Fitting a nanobody to the putative esterase DR_2406

The surface this nanobody covers on the putative esterase DR_2406 spans a helical stretch, its adjoining loops and a neighboring set of beta strands. It mixes small hydrophobic side chains with polar and charged ones. All structures and outcomes described here come from computation, not from measurement.

Target sequence: MTLHPDLALPSPEDFEQLSPEALAARMNGPEGQGLPGTLGARLGIRYVSMARERVVATMPVEGNRQPAGRLHGGATLALAEELASVGSWLNLDPQRQVAVGVDLNGTHVRGVSEGHVTAEARLSYRGRSLMVWEIEMKDEKGRTTSLCRCTCNVISMGA

Starting nanobody: EVQLLESGGGEVQPGGSLRLSCAASGFTFSDNSMSWYRQAPGKQREWVSTILPFGITFYAESVKGRFTISRDNAKNTLYLQMSSLRAEDTAVYYCAKLKSIGGTRVTLGDYYWGQGTLVTVKP

The two are predicted to dock like this:
């Protein structure tokens, strides 16, 4: 498995020297274009902050609408899985381990018709082979729109 | 022109408290994340705490539970409430704002900095 060539995960020193928003800025690229060829780039995901136990990002409604014009619930789930996967990678040695999503669920409690959602992913469980993330989505008024959970499996890159 | 001005530093006994302030101008304060950094004599500048526009906060492990970052968007002011101070907290404290850039090479050179305020925790 080969990681995206433009993906630059923070080193231990980076976590000591740089703020969470500086780490997130590295993921977004110089013009906010994301990582070319990825679903996150197509969805317009933009990272706001990155820490080992907490990742924050936004996603626009425009370009991600379902047929009735509201933000697609599936796009919201893709955002949740993106943050859980990236958050899990921040906790691993990328030369020895990868994390893959193995369970994803979400409850959509409020529709979003314009603007963007903000996702906050929090690490709720860390074991030897599993990480569980809880992701809360909010609209621009700070109201909860979705509650999600994603479990990632930790896989050794040796065989 | 972005300007950041720290105040509130001084001398304090171990276990004491201080509140630092940073007056900000030259940008839309409420739309921007703000950070505190510190630099002890002879050491590299290190990250202390960050607050996002919507109030989400982050702390370096060495200060969790002792320091509280906050902001007053009406006054364009960033705060750092420090309590249970220790000798190792002695440093010049800097207010910082990341320049509006993305990229794989973001460094400490990509911040706007204040001139700093000295905090001394006496032995």

Residues are numbered sequentially along each chain, without an antibody numbering scheme. Each mutant is made from, and compared with, the baseline: the best design so far.

What happens with F58G, which removes an aromatic side chain from the binder's CDR2 loop?

Result: The mutant ranks far lower and is dropped. Phe58 rests against target Pro20, Ser49, Ala51 and Arg54, bridging the helical stretch and the strands. With glycine there, the binder cannot be placed reliably, which suggests that the ring is an anchor.

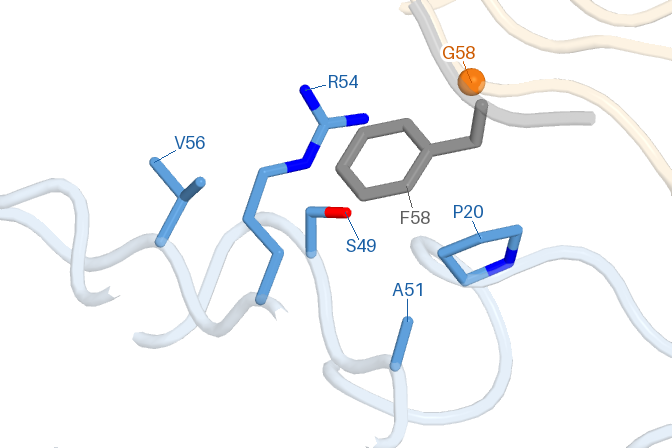
F58G, with the old side chain in gray, the new residue in orange, and target Pro20, Ser49, Ala51, Arg54 and Val56 in blue. Only one of the repeated predictions is pictured each time, with dashes for its possible hydrogen bonds; the discussion ignores those that don't recur across predictions.

How does Y111R, a swap from tyrosine to arginine in CDR3, fare?

Result: It is a much poorer predicted binder, so Tyr111 stays. The tyrosine hydrogen-bonds to the backbone and side chain of target Ser19 and lies against Ala22. The mutant yields no trustworthy model of the complex; a flexible, charged arginine probably cannot reproduce that fit.

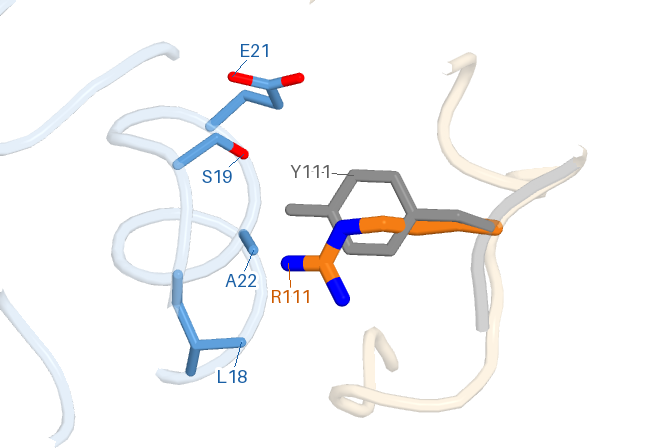
Y111R laid onto the earlier pose, beside target Leu18, Ser19, Glu21 and Ala22.

What does G103A do by adding a methyl group to CDR3?

Result: The ranking is about the same, and the baseline stands. Gly103 forms a backbone hydrogen bond with target Ala25, which alanine only grazes. Elsewhere, binder Lys64 gains a salt bridge to target Glu53 and binder Tyr111 settles against target Ser19, possibly offsetting the loss.

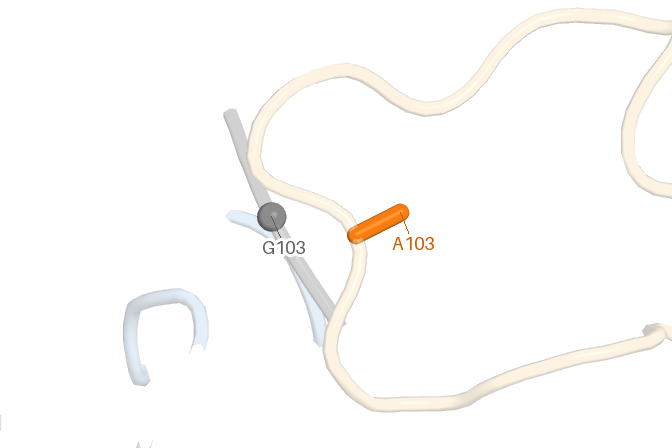
G103A, with the old binder laid onto the new pose.

What about F58Y, which adds a hydroxyl to the CDR2 ring?

Result: This swap is predicted to improve binding and enters the baseline. Tyrosine keeps the ring's contacts with target Pro20, Ser49, Ala51 and Arg54 and adds a hydrogen bond to Ser49. That bond plausibly outweighs a lost contact between binder Leu52 and target Val56.

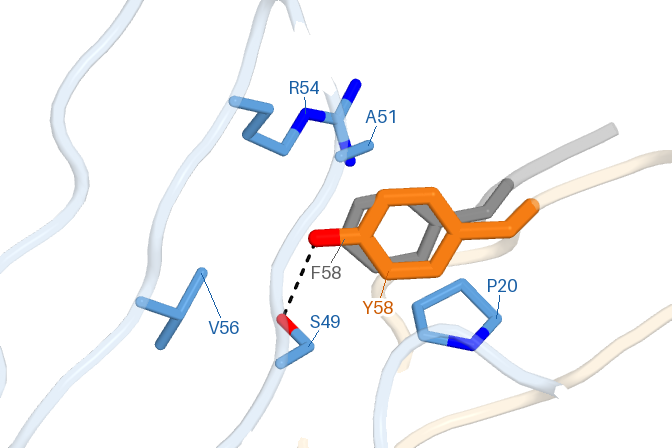
F58Y among target Pro20, Ser49, Ala51, Arg54 and Val56.

What comes of S100R, which puts a long, positive side chain in CDR3?

Result: Predicted binding is essentially unchanged, and serine stays. Ser100 has no consistent target partner, and arginine merely brushes target Ala25, so its charge appears to go unused. Binder Leu98 picks up contact with target Ala22.

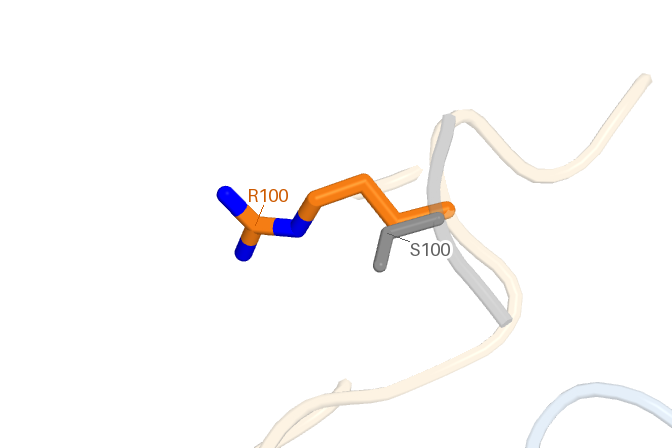
The S100R swap in the binder.

How does T104V, trading a hydroxyl for a methyl in CDR3, compare?

Result: It ranks about level and is not kept. Both similarly shaped side chains lean on target Pro30, suggesting that the hydroxyl matters little. Added contacts from binder Leu52 to target Val56 and binder Leu98 to target Ala22 bring no clear benefit.

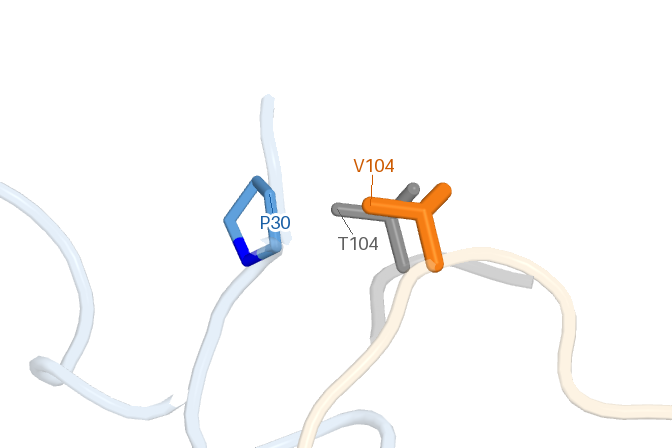
T104V next to target Pro30.

What is the effect of S35V, a hydrophobic swap in CDR1?

Result: It is expected neither to help nor to hurt, so the baseline holds. In this baseline, Ser35 only skims target Ser19 and Glu21, whereas valine sits against Glu21. Binder Leu52, Phe54 and Leu98 also gain contact with target Val56, Val48 and Ala22, respectively. More contact does not automatically raise a design's rank.

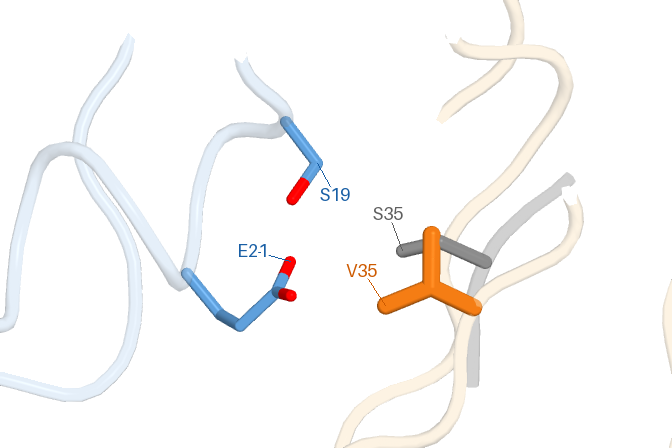
S35V near target Ser19 and Glu21.

What follows from V106W, which puts a large ring in CDR3?

Result: The mutant ranks lower and is set aside. Val106 nestles against target Ala22 and Arg26, with its backbone hydrogen-bonded to Arg26. Tryptophan meets Ala25 and Arg26 but loses that bond. The backbone bond from binder Gly103 to target Gly29 also goes, as does binder Phe54's contact with target Val56. The extra bulk may displace the loop.

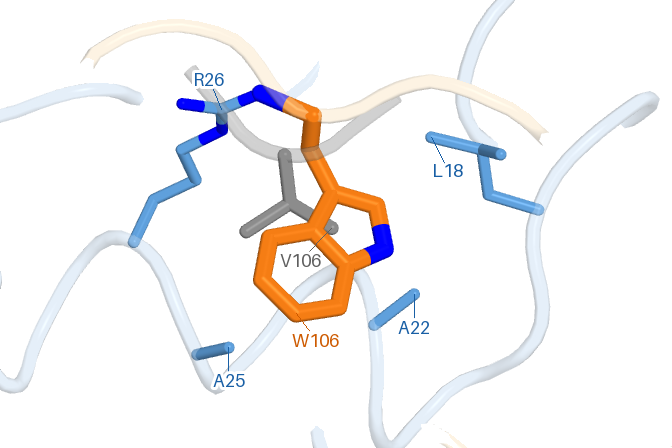
V106W with target Leu18, Ala22, Ala25 and Arg26.

How does L52N, a polar swap in CDR2, turn out?

Result: It is a far better predicted binder and becomes the baseline. Leucine lies against target Val48 and Ser49; asparagine keeps the Val48 contact and hydrogen-bonds to Ser49. An amide likely suits the serine hydroxyl better than a hydrocarbon does. Binder Phe54 also gains contact with target Val48 and Thr58, while target Gln17 trades a hydrogen bond with binder Gln44 for one between its backbone and binder Tyr37.

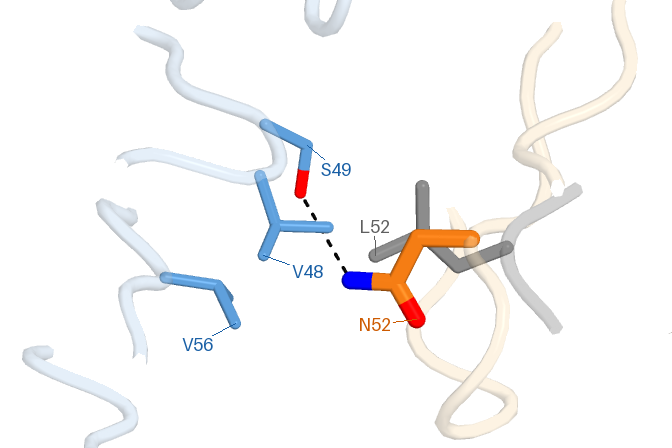
L52N beside target Val48, Ser49 and Val56.

What happens when S100P puts proline into CDR3?

Result: The swap is predicted to impair binding severely and is discarded. Ser100 makes only glancing contact with target Ala25, yet the mutant has no dependable bound arrangement. Since arginine is tolerated here, the likely cause is the backbone: proline restricts its angles and removes its amide hydrogen.

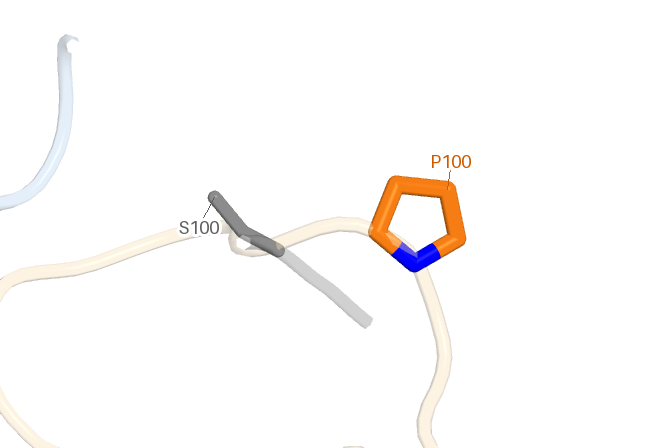
The S100P swap in the binder.

What does T57W, a bulky swap in CDR2, bring?

Result: The mutant ranks higher and is the new baseline. Threonine and tryptophan both hydrogen-bond to target Arg54 through their backbone, so the contacts do not explain the gain.

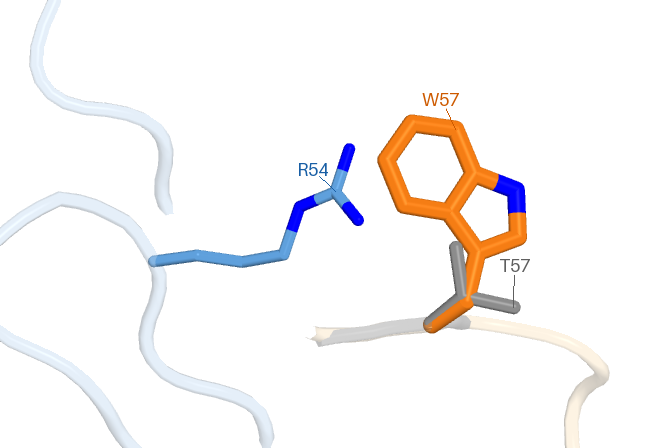
T57W next to target Arg54.

How does the binder respond to G102A in CDR3?

Result: This swap is expected to hurt, and glycine stays. Gly102 lightly meets target Ala25, Asn28, Gly29 and Pro30, while alanine brushes only Pro30. Binder Ile101 loses its backbone hydrogen bond to target Asn28 and its contact with Arg46, and binder Gly103 loses its bond to target Ala25. New contacts from binder Trp57 to target Arg54 and binder Val106 to target Arg26 do not make up the difference. Glycine may permit a loop shape that alanine disfavors.

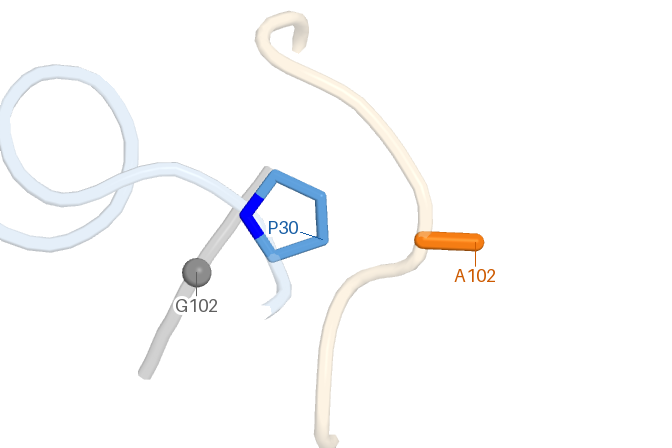
G102A near target Pro30, with the old binder laid onto the new pose.

What about I56V, which trims a carbon from a CDR2 side chain?

Result: It is a poorer predicted binder, so Ile56 remains. Both side chains contact target Arg54, Val56 and Glu120. The unchanged partners offer no explanation, though isoleucine may fill the space more snugly.

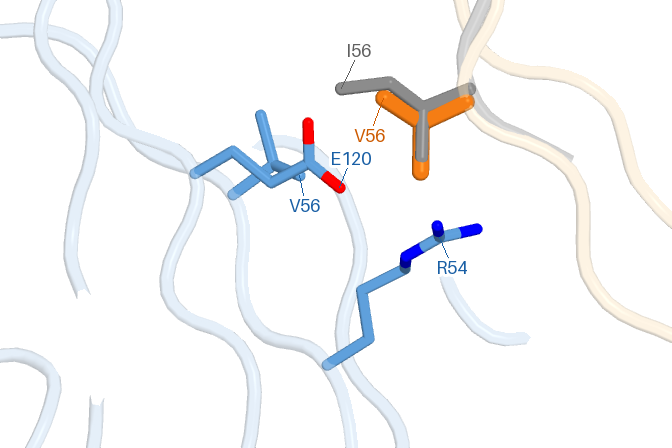
I56V with target Arg54, Val56 and Glu120.

Where does Y58E, replacing the CDR2 ring with a negative charge, land?

Result: It ranks lower, and tyrosine is retained. Glutamate forms a salt bridge with target Arg54, still touches Pro20 and still hydrogen-bonds to Ser49. However, it gives up tyrosine's broad contact with target Ser49, Met50, Ala51 and Arg54, and the bond to the Ser49 backbone. Elsewhere, binder Ser35 and Tyr37 lose hydrogen bonds, while binder Trp47, Val106 and Leu108 gain contacts. Charge pairing seems an inadequate substitute for the ring.

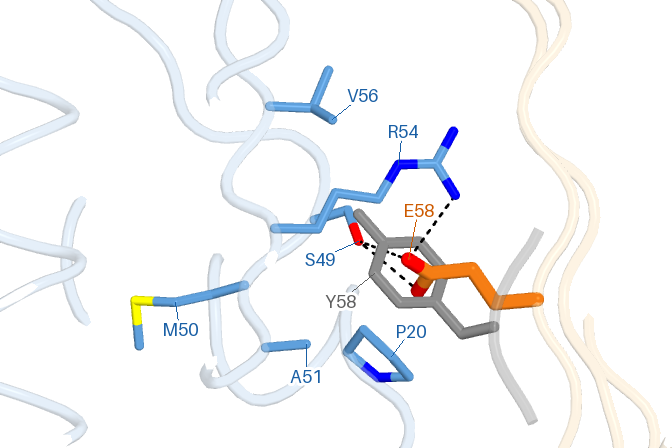
Y58E among target Pro20, Ser49, Met50, Ala51, Arg54 and Val56.

What does T107G do by removing a CDR3 side chain?

Result: The ranking hardly moves, and the baseline is kept. Either residue only grazes target Leu18, so this side chain probably contributes little. Binder Gly103 loses its backbone bond to target Ala25 without evident cost.

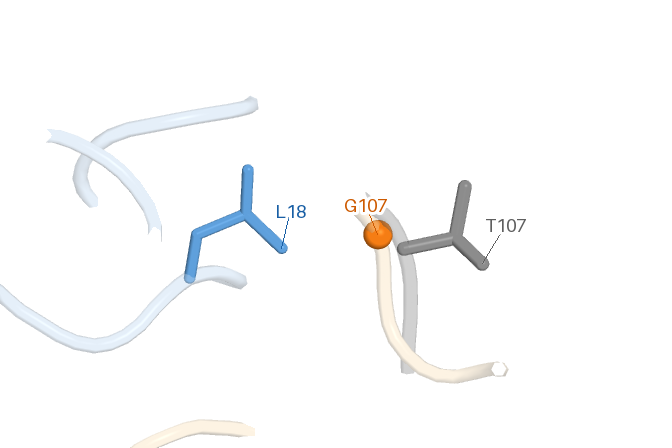
T107G near target Leu18.

The best design overall carries L52N, T57W and F58Y, all in CDR2. It ranks far higher than the starting nanobody, and its interface is predicted with confidence.

Final sequence: EVQLLESGGGEVQPGGSLRLSCAASGFTFSDNSMSWYRQAPGKQREWVSTINPFGIWYYAESVKGRFTISRDNAKNTLYLQMSSLRAEDTAVYYCAKLKSIGGTRVTLGDYYWGQGTLVTVKP

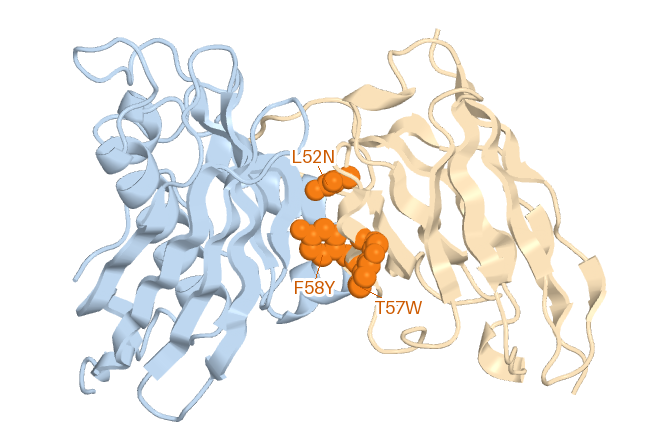
The final complex, with the target in pale blue, the binder in pale orange and the side chains changed by L52N, T57W and F58Y as orange spheres.

Against this target's strands, the predictions favor a CDR2 that combines close fit with hydrogen bonds to target Ser49. That means an aromatic ring at binder position 58, preferably tyrosine, and asparagine at 52. Isoleucine is favored over valine at 56, and tryptophan over threonine at 57, for less clear reasons.

Along the helical stretch and its loops, the predictions favor keeping binder Tyr111 to hydrogen-bond with target Ser19, a compact valine at 106 and glycine at 102. Framework residues Tyr37 and Trp47 also line the modelled interface but are untested. Binder positions 35, 100, 103, 104 and 107 each tolerate a swap without clear gain. The changes to avoid are removing the ring at 58, placing arginine at 111, adding tryptophan's bulk at 106, and constraining CDR3 with proline at 100 or alanine at 102.